# Side-chain choices in a minibinder for a bacterial acylphosphatase

Target, a bacterial acylphosphatase: MKRIRLFISGYVQGVGFRWYVQRLAKRINVYGFVRNLRDGRVEALVEGKDELVEQFLQNLKEGSFKDQLEEIKKSEEEYQEEYSDFTIKF

Starting minibinder, 67 residues: GPSLESLKLQILFLRDMKSDIEMQRKRLGSKFTKARLEKVYRISKKFFLEIFGSSSLFDAFWRENVQ

In silico complex, binder last:
Amino acid sequence: MKRIRLFISGYVQGVGFRWYVQRLAKRINVYGFVRNLRDGRVEALVEGKDELVEQFLQNLKEGSFKDQLEEIKKSEEEYQEEYSDFTIKF
Amino acid sequence: GPSLESLKLQILFLRDMKSDIEMQRKRLGSKFTKARLEKVYRISKKFFLEIFGSSSLFDAFWRENVQ
Repeated sequence: MKRIRLFISGYVQGVGFRWYVQRLAKRINVYGFVRNLRDGRVEALVEGKDELVEQFLQNLKEGSFKDQLEEIKKSEEEYQEEYSDFTIKF
Repeated sequence: GPSLESLKLQILFLRDMKSDIEMQRKRLGSKFTKARLEKVYRISKKFFLEIFGSSSLFDAFWRENVQ
């Protein structure tokens, strides 16, 4: 089990990116949240099985928004089992 | 035609998109150009079509609520 926090830069707000992230997370079975930040970035907190969290990250990088992603800053955190769903915070 | 559940999700997507665009306009001011809005249109419509299989509600909403 692992937990990562992502800060994502690019053309990622107002384009359905949070909806894409939620759909991806649910398909892979990882949990957490995604939200827009006031500085124009998107924050995603993702926890689950190690291999599924890594699969989520790889599919995010190579998925439908690949050409709109400019930078992904990742930090690892201690797994907390905090979430049982993946939600969009508005 | 689309199910009621699909229509609810489409409306939520579109309202969320409008809210995000409004926040971008406030944050960027004069840097929120017509070219930027056109890029947002193309990206969001492409993804809307991918999720929902149709873009007719997207274009109607965009014309009435964004542009």

The site combined a target loop (Y11 and Q13 to G16), a helix carrying R18, W19, Y20 and R23, and neighbors including N36, D39, F65, Q68 and F90. Binder helix 1 laid hydrophobic side chains against target W19 and offered two aspartates to target R18. Helix 2 covered the largely nonpolar patch around target Y11, V15, Y20 and F65.

All structures and binding effects described here were computed, not measured in a laboratory. Each round made one or two replacements in the running best, initially the starting design.

## The polar site at target G14 and the patch around V15

Round 1 tried D20R/K39A, and predicted binding was greatly reduced. Binder D20 had formed a salt bridge with target R18 and hydrogen bonds to target N36 and the G14 backbone, while binder K39 lay against target Y11. The variant could not be placed reliably. Repulsion between arginines was a plausible cause, though the two replacements were not separated.

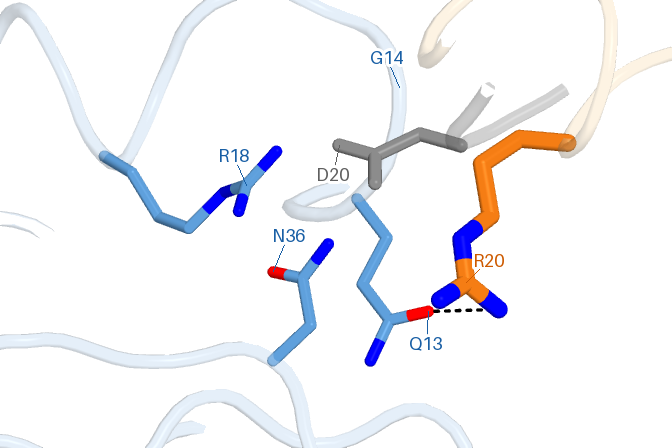
D20R beside target Q13, G14, R18 and N36, with the old side chain gray, the new one orange and target residues blue. These views use one predicted model apiece and draw its polar contacts as dashes; only those that persist from model to model count as bonds in the text.

In round 2, D20E/I43G was computed to be unfavorable. Glutamate preserved the charge at position 20, but glycine removed the side chain that had touched target Y11, V15 and Q68, and it tends to destabilize helices. Without a dependable binding geometry, the cause remained uncertain.

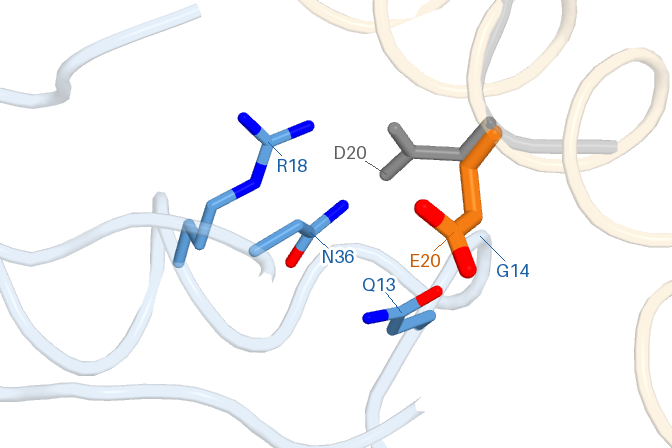
D20E, overlaid on the earlier pose, with target Q13, G14, R18 and N36.

Round 3 made I43E alone, which sharply reduced predicted binding. Again no trustworthy complex emerged. A carboxylate pays heavily for losing its water, so it probably suited the surface of target Y11 and V15 much less than isoleucine did. The starting design remained the running best.

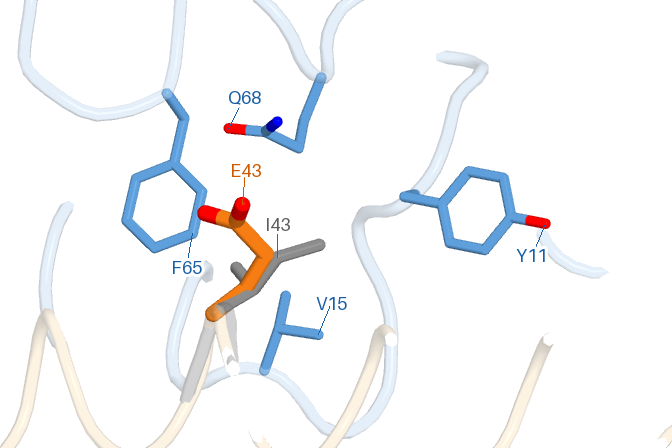
I43E, overlaid on the earlier pose, with target Y11, V15, F65 and Q68.

## Target W19 and R23, and the loop around D39

With I51M in round 4, predicted binding was greatly improved, and the variant became the running best. Isoleucine had rested against target R23, whereas methionine reached target W19. A flexible, unbranched side chain may have fitted this edge more easily, and methionine is also a good helix former.

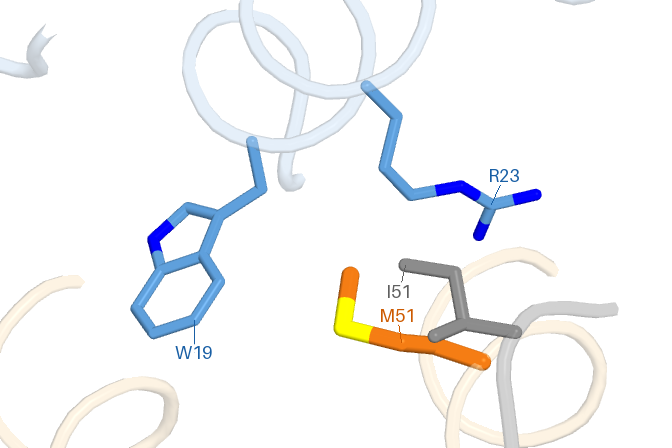
I51M with target W19 and R23.

Round 5, R27K, was computed to be unfavorable. Arginine had packed against target D39, and lysine instead hydrogen-bonded to the backbone of target R38. The new bond apparently did not make up for losing the broad guanidinium group near that acidic residue, so arginine stayed.

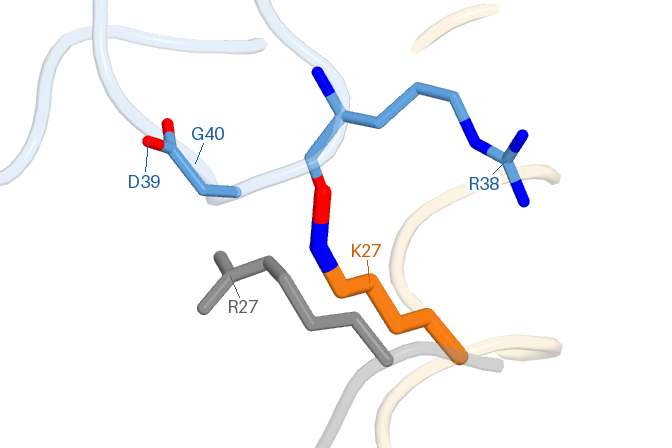
R27K with target R38, D39 and G40.

Round 6 combined L12W/D20E and left predicted binding about the same. Tryptophan kept leucine's contact with target W19 and added target F90, while glutamate preserved aspartate's bonds to target G14, R18 and N36. Neither was carried forward. Unless opposing effects canceled, glutamate was tolerated, making I43G the likelier problem in round 2.

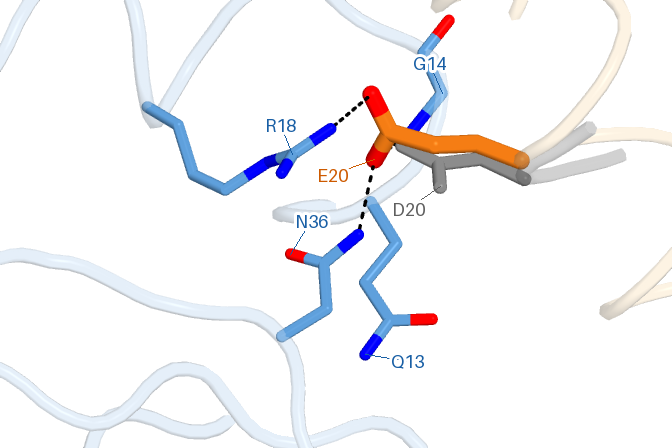
D20E with target Q13, G14, R18 and N36.

M23E, in round 7, was computed to be essentially neutral and was not kept. Neither side chain made a lasting contact with the target, which probably explained why adding a charge mattered so little.

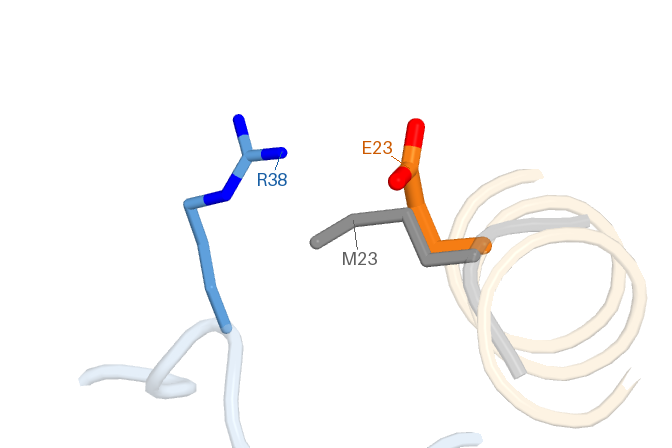
M23E with target R38.

## The surface from target G14 to W19

Round 8 introduced F13M/D16E, which improved predicted binding and gave a new running best. Methionine kept phenylalanine's contact with target W19 but gave up target G16. Glutamate retained the salt bridge to target R18 and the contact with F90, and lay against target W19 where aspartate had hydrogen-bonded to it.

Elsewhere, binder M17 met target G14, binder V40 moved from target V15 to Y11, and binder S44 stopped packing against target V15. Binder M51 left target W19, so that contact may not have been the whole explanation for round 4.

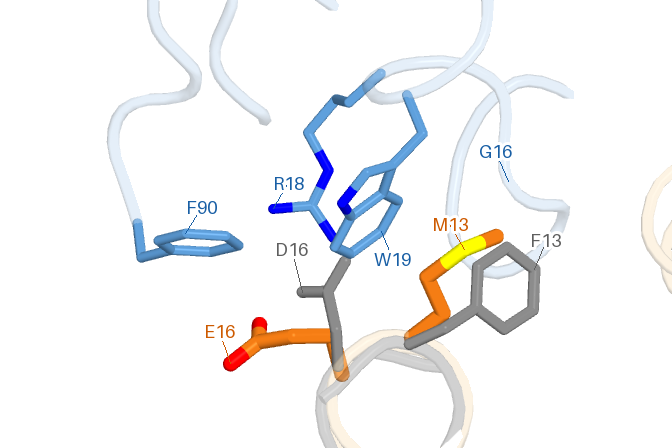
D16E and F13M with target G16, R18, W19 and F90.

In round 9, M13F/D59E reduced predicted binding. Phenylalanine regained target G16, binder L12 and M51 picked up target F90 and W19 respectively, and binder I43 lost target F65. Position 59, on binder helix 3, had no persistent target contact with either acid.

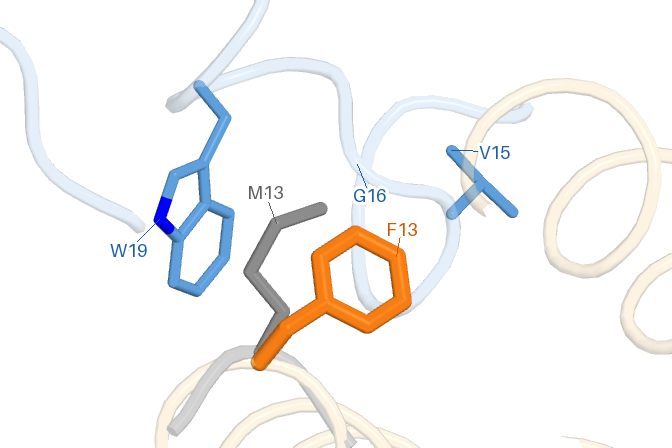
M13F with target V15, G16 and W19.

Round 10 paired D20T/S44W and was computed to be strongly unfavorable. Threonine still touched target G14 but lost aspartate's salt bridge and hydrogen bonds, and binder Q24 and R27 let go of target Q13 and D39. Tryptophan, like the serine in the running best, hydrogen-bonded to the target G14 backbone, and it added packing against target V15 and G16. The broken polar network seemed the likelier cause, though tryptophan's bulk could have contributed.

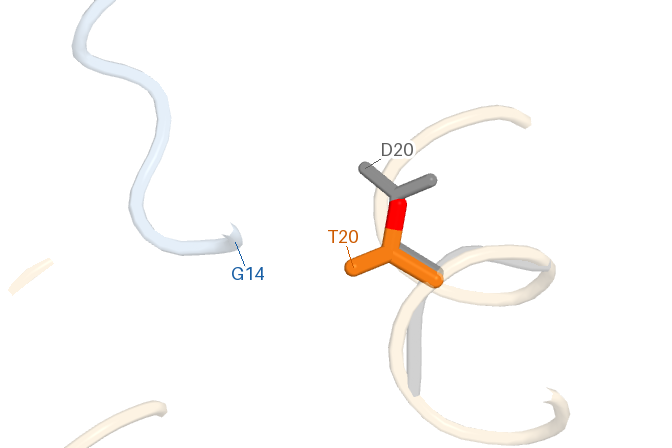
D20T with target G14, the old binder overlaid on the new pose.

Round 11 made M13F by itself, and predicted binding was reduced, so round 9's decline did not require D59E. The ring again reached target G16 as well as W19. Binder L9 and M51 gained contact with target W19, while binder E16 lost it. Methionine perhaps left glutamate more room, but the contacts gave no clear explanation.

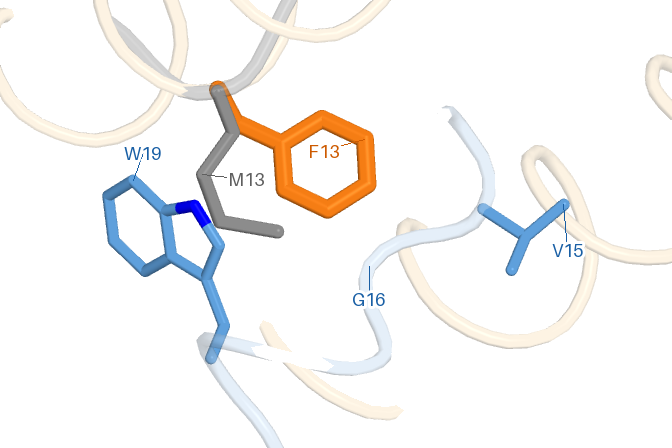
M13F, made alone, with target V15, G16 and W19.

The other reversal, E16D in round 12, was computed to be unfavorable. Aspartate kept target R18 and F90 and traded packing against target W19 for a hydrogen bond. Glutamate's extra methylene may have suited the indole better. Since undoing either replacement from round 8 was costly, both appeared to contribute, and both stayed.

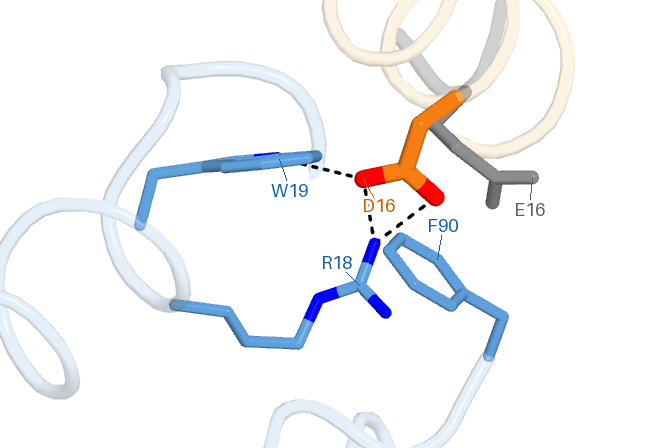
E16D with target R18, W19 and F90.

## The aromatic patch at target Y20 and F65

Round 13 tried S44Y/F47W, and predicted binding fell steeply. Binder F47 had nestled among target G16, W19, Y20 and F65, with binder S44 nearby at target G14. Two enlarged side chains about a helical turn apart may have crowded this surface, but the modelled complex was too uncertain to tell.

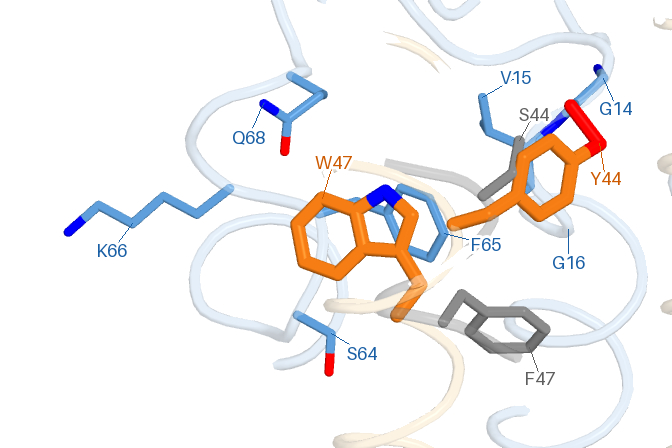
F47W and S44Y with target G14, V15, G16, S64, F65, K66 and Q68.

F47K/M51Q, in round 14, was computed to be highly unfavorable. It put a charge where phenylalanine had met the target's aromatic rings, and an amide where methionine had only grazed target R23. No reliable arrangement was found, and lost hydrophobic packing was a reasonable but unproven explanation.

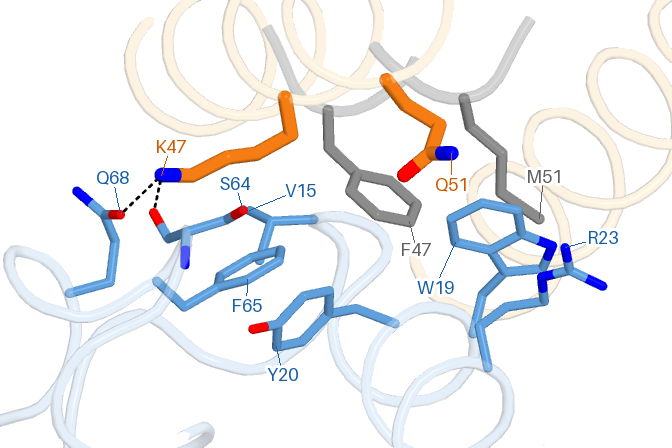
F47K and M51Q with target V15, W19, Y20, R23, S64, F65 and Q68.

## The loops around target Y11, Q13 and D39

In round 15, Q24E/K39L greatly reduced predicted binding. Glutamine had hydrogen-bonded to the target Q13 backbone, whereas glutamate, which lacks the amide's donor group, merely brushed target Q13 and G40. Leucine kept lysine's contact with target Y11, though binder V40 lost its own. Binder R27 gained a bond to the target D39 backbone. The missing glutamine bond was a plausible cause, but it was not isolated.

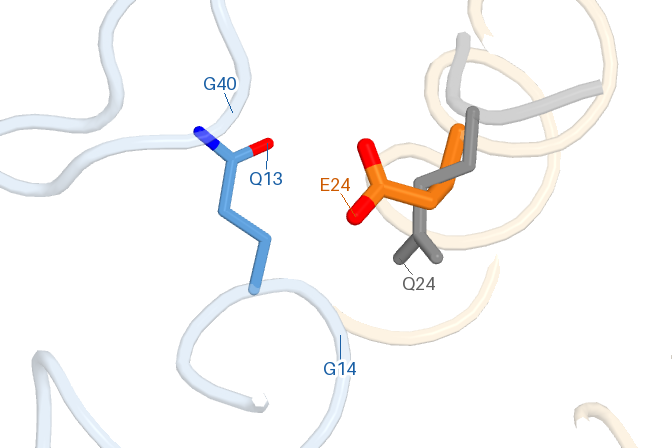
Q24E with target Q13, G14 and G40.

Round 16, E16K/I43T, was computed to be unfavorable. Lysine still lay against target W19 and F90 but could not form the salt bridge to target R18. Threonine held target V15, F65 and Q68, yet both it and binder V40 lost target Y11. Either the charge reversal or the reduced nonpolar coverage could have been responsible.

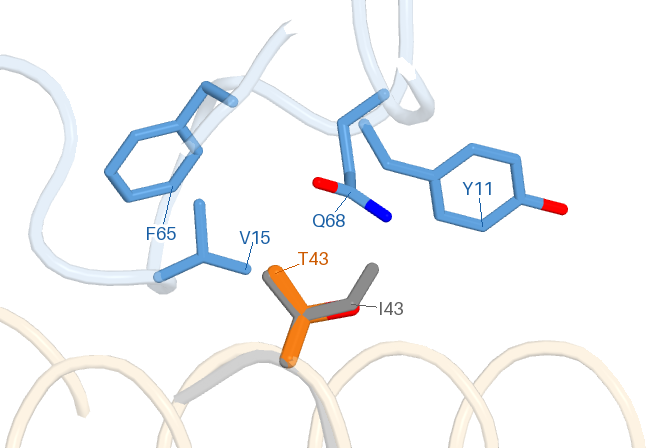
I43T with target Y11, V15, F65 and Q68.

After R27M/S44T in round 17, predicted binding was much reduced. Methionine removed the positive charge beside target D39, and threonine added a branch where serine had bonded to the target G14 backbone. The binder's placement became too doubtful to read any new contacts.

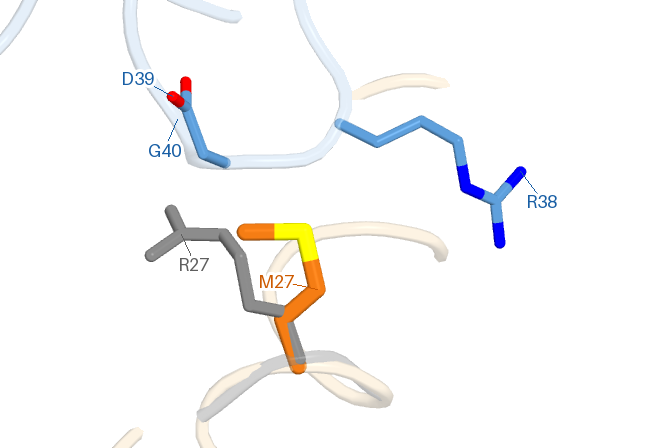
R27M with target R38, D39 and G40.

## Target V15 and G16

Round 18 made S44F/D59E, which was computed to be favorable, and both replacements entered the running best. Phenylalanine exchanged serine's hydrogen bond for packing against target V15 and G16. Binder V40 shifted from target Y11 to V15, binder M51 settled against target R23, and binder M17 left target G14.

Glycine leaves the backbone exposed, giving a flat ring somewhere to lie. Because binder E59 made no stable target contact, F44 was the likelier source of the gain, although it was never introduced alone.

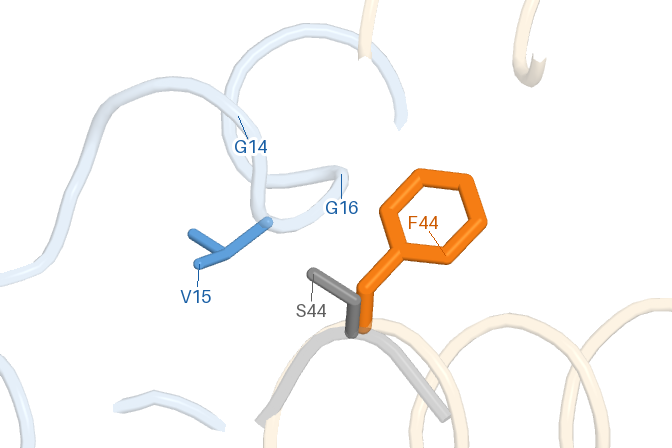
S44F with target G14, V15 and G16.

In round 19, L9A/F44L strongly reduced predicted binding. Alanine removed a marginal contact with target W19, and leucine at 44 touched target G14 and V15 but not G16. Binder L12 also lost target W19, binder F47 lost target Y20, and binder E16 lost its salt bridge. The smaller side chains may have let the binder shift, but their effects could not be separated.

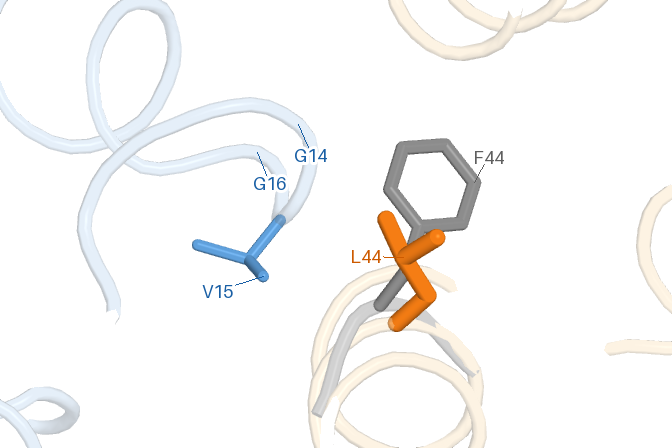
F44L with target G14, V15 and G16.

## The whole interface

The overall best came from round 18 and carried F13M/D16E/S44F/I51M/D59E. Its predicted binding was greatly improved over the start, and its interface was modelled with confidence.

Final sequence: GPSLESLKLQILMLREMKSDIEMQRKRLGSKFTKARLEKVYRIFKKFFLEMFGSSSLFEAFWRENVQ

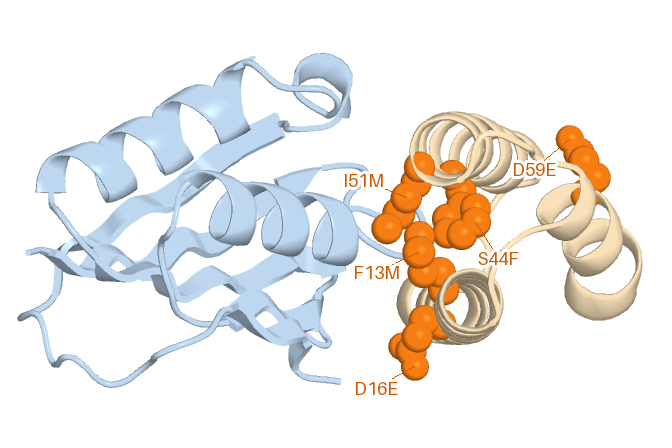
The final complex, with the target pale blue, the binder pale orange and side chains that differ from the start as orange spheres.

On binder helix 1, the predictions favored two acids facing target R18: glutamate at 16, and aspartate (possibly glutamate) at 20, which also bonded to target G14 and N36. They preferred methionine to phenylalanine at 13, against target W19, and arginine to lysine at 27, beside target D39. Glutamine at 24 appeared worth keeping for its backbone hydrogen bond.

On helix 2, they favored a hydrophobic face: isoleucine at 43 over target Y11 and V15, phenylalanine at 44 over target V15 and G16, phenylalanine at 47 among the target aromatics, and methionine at 51.

The clearest thing to avoid was an acid at binder position 43. On the weaker evidence of paired replacements, the predictions also disfavored losing either acid at 16 or 20, shrinking 43 or the phenylalanine at 44, and putting a charge or a larger ring at 47.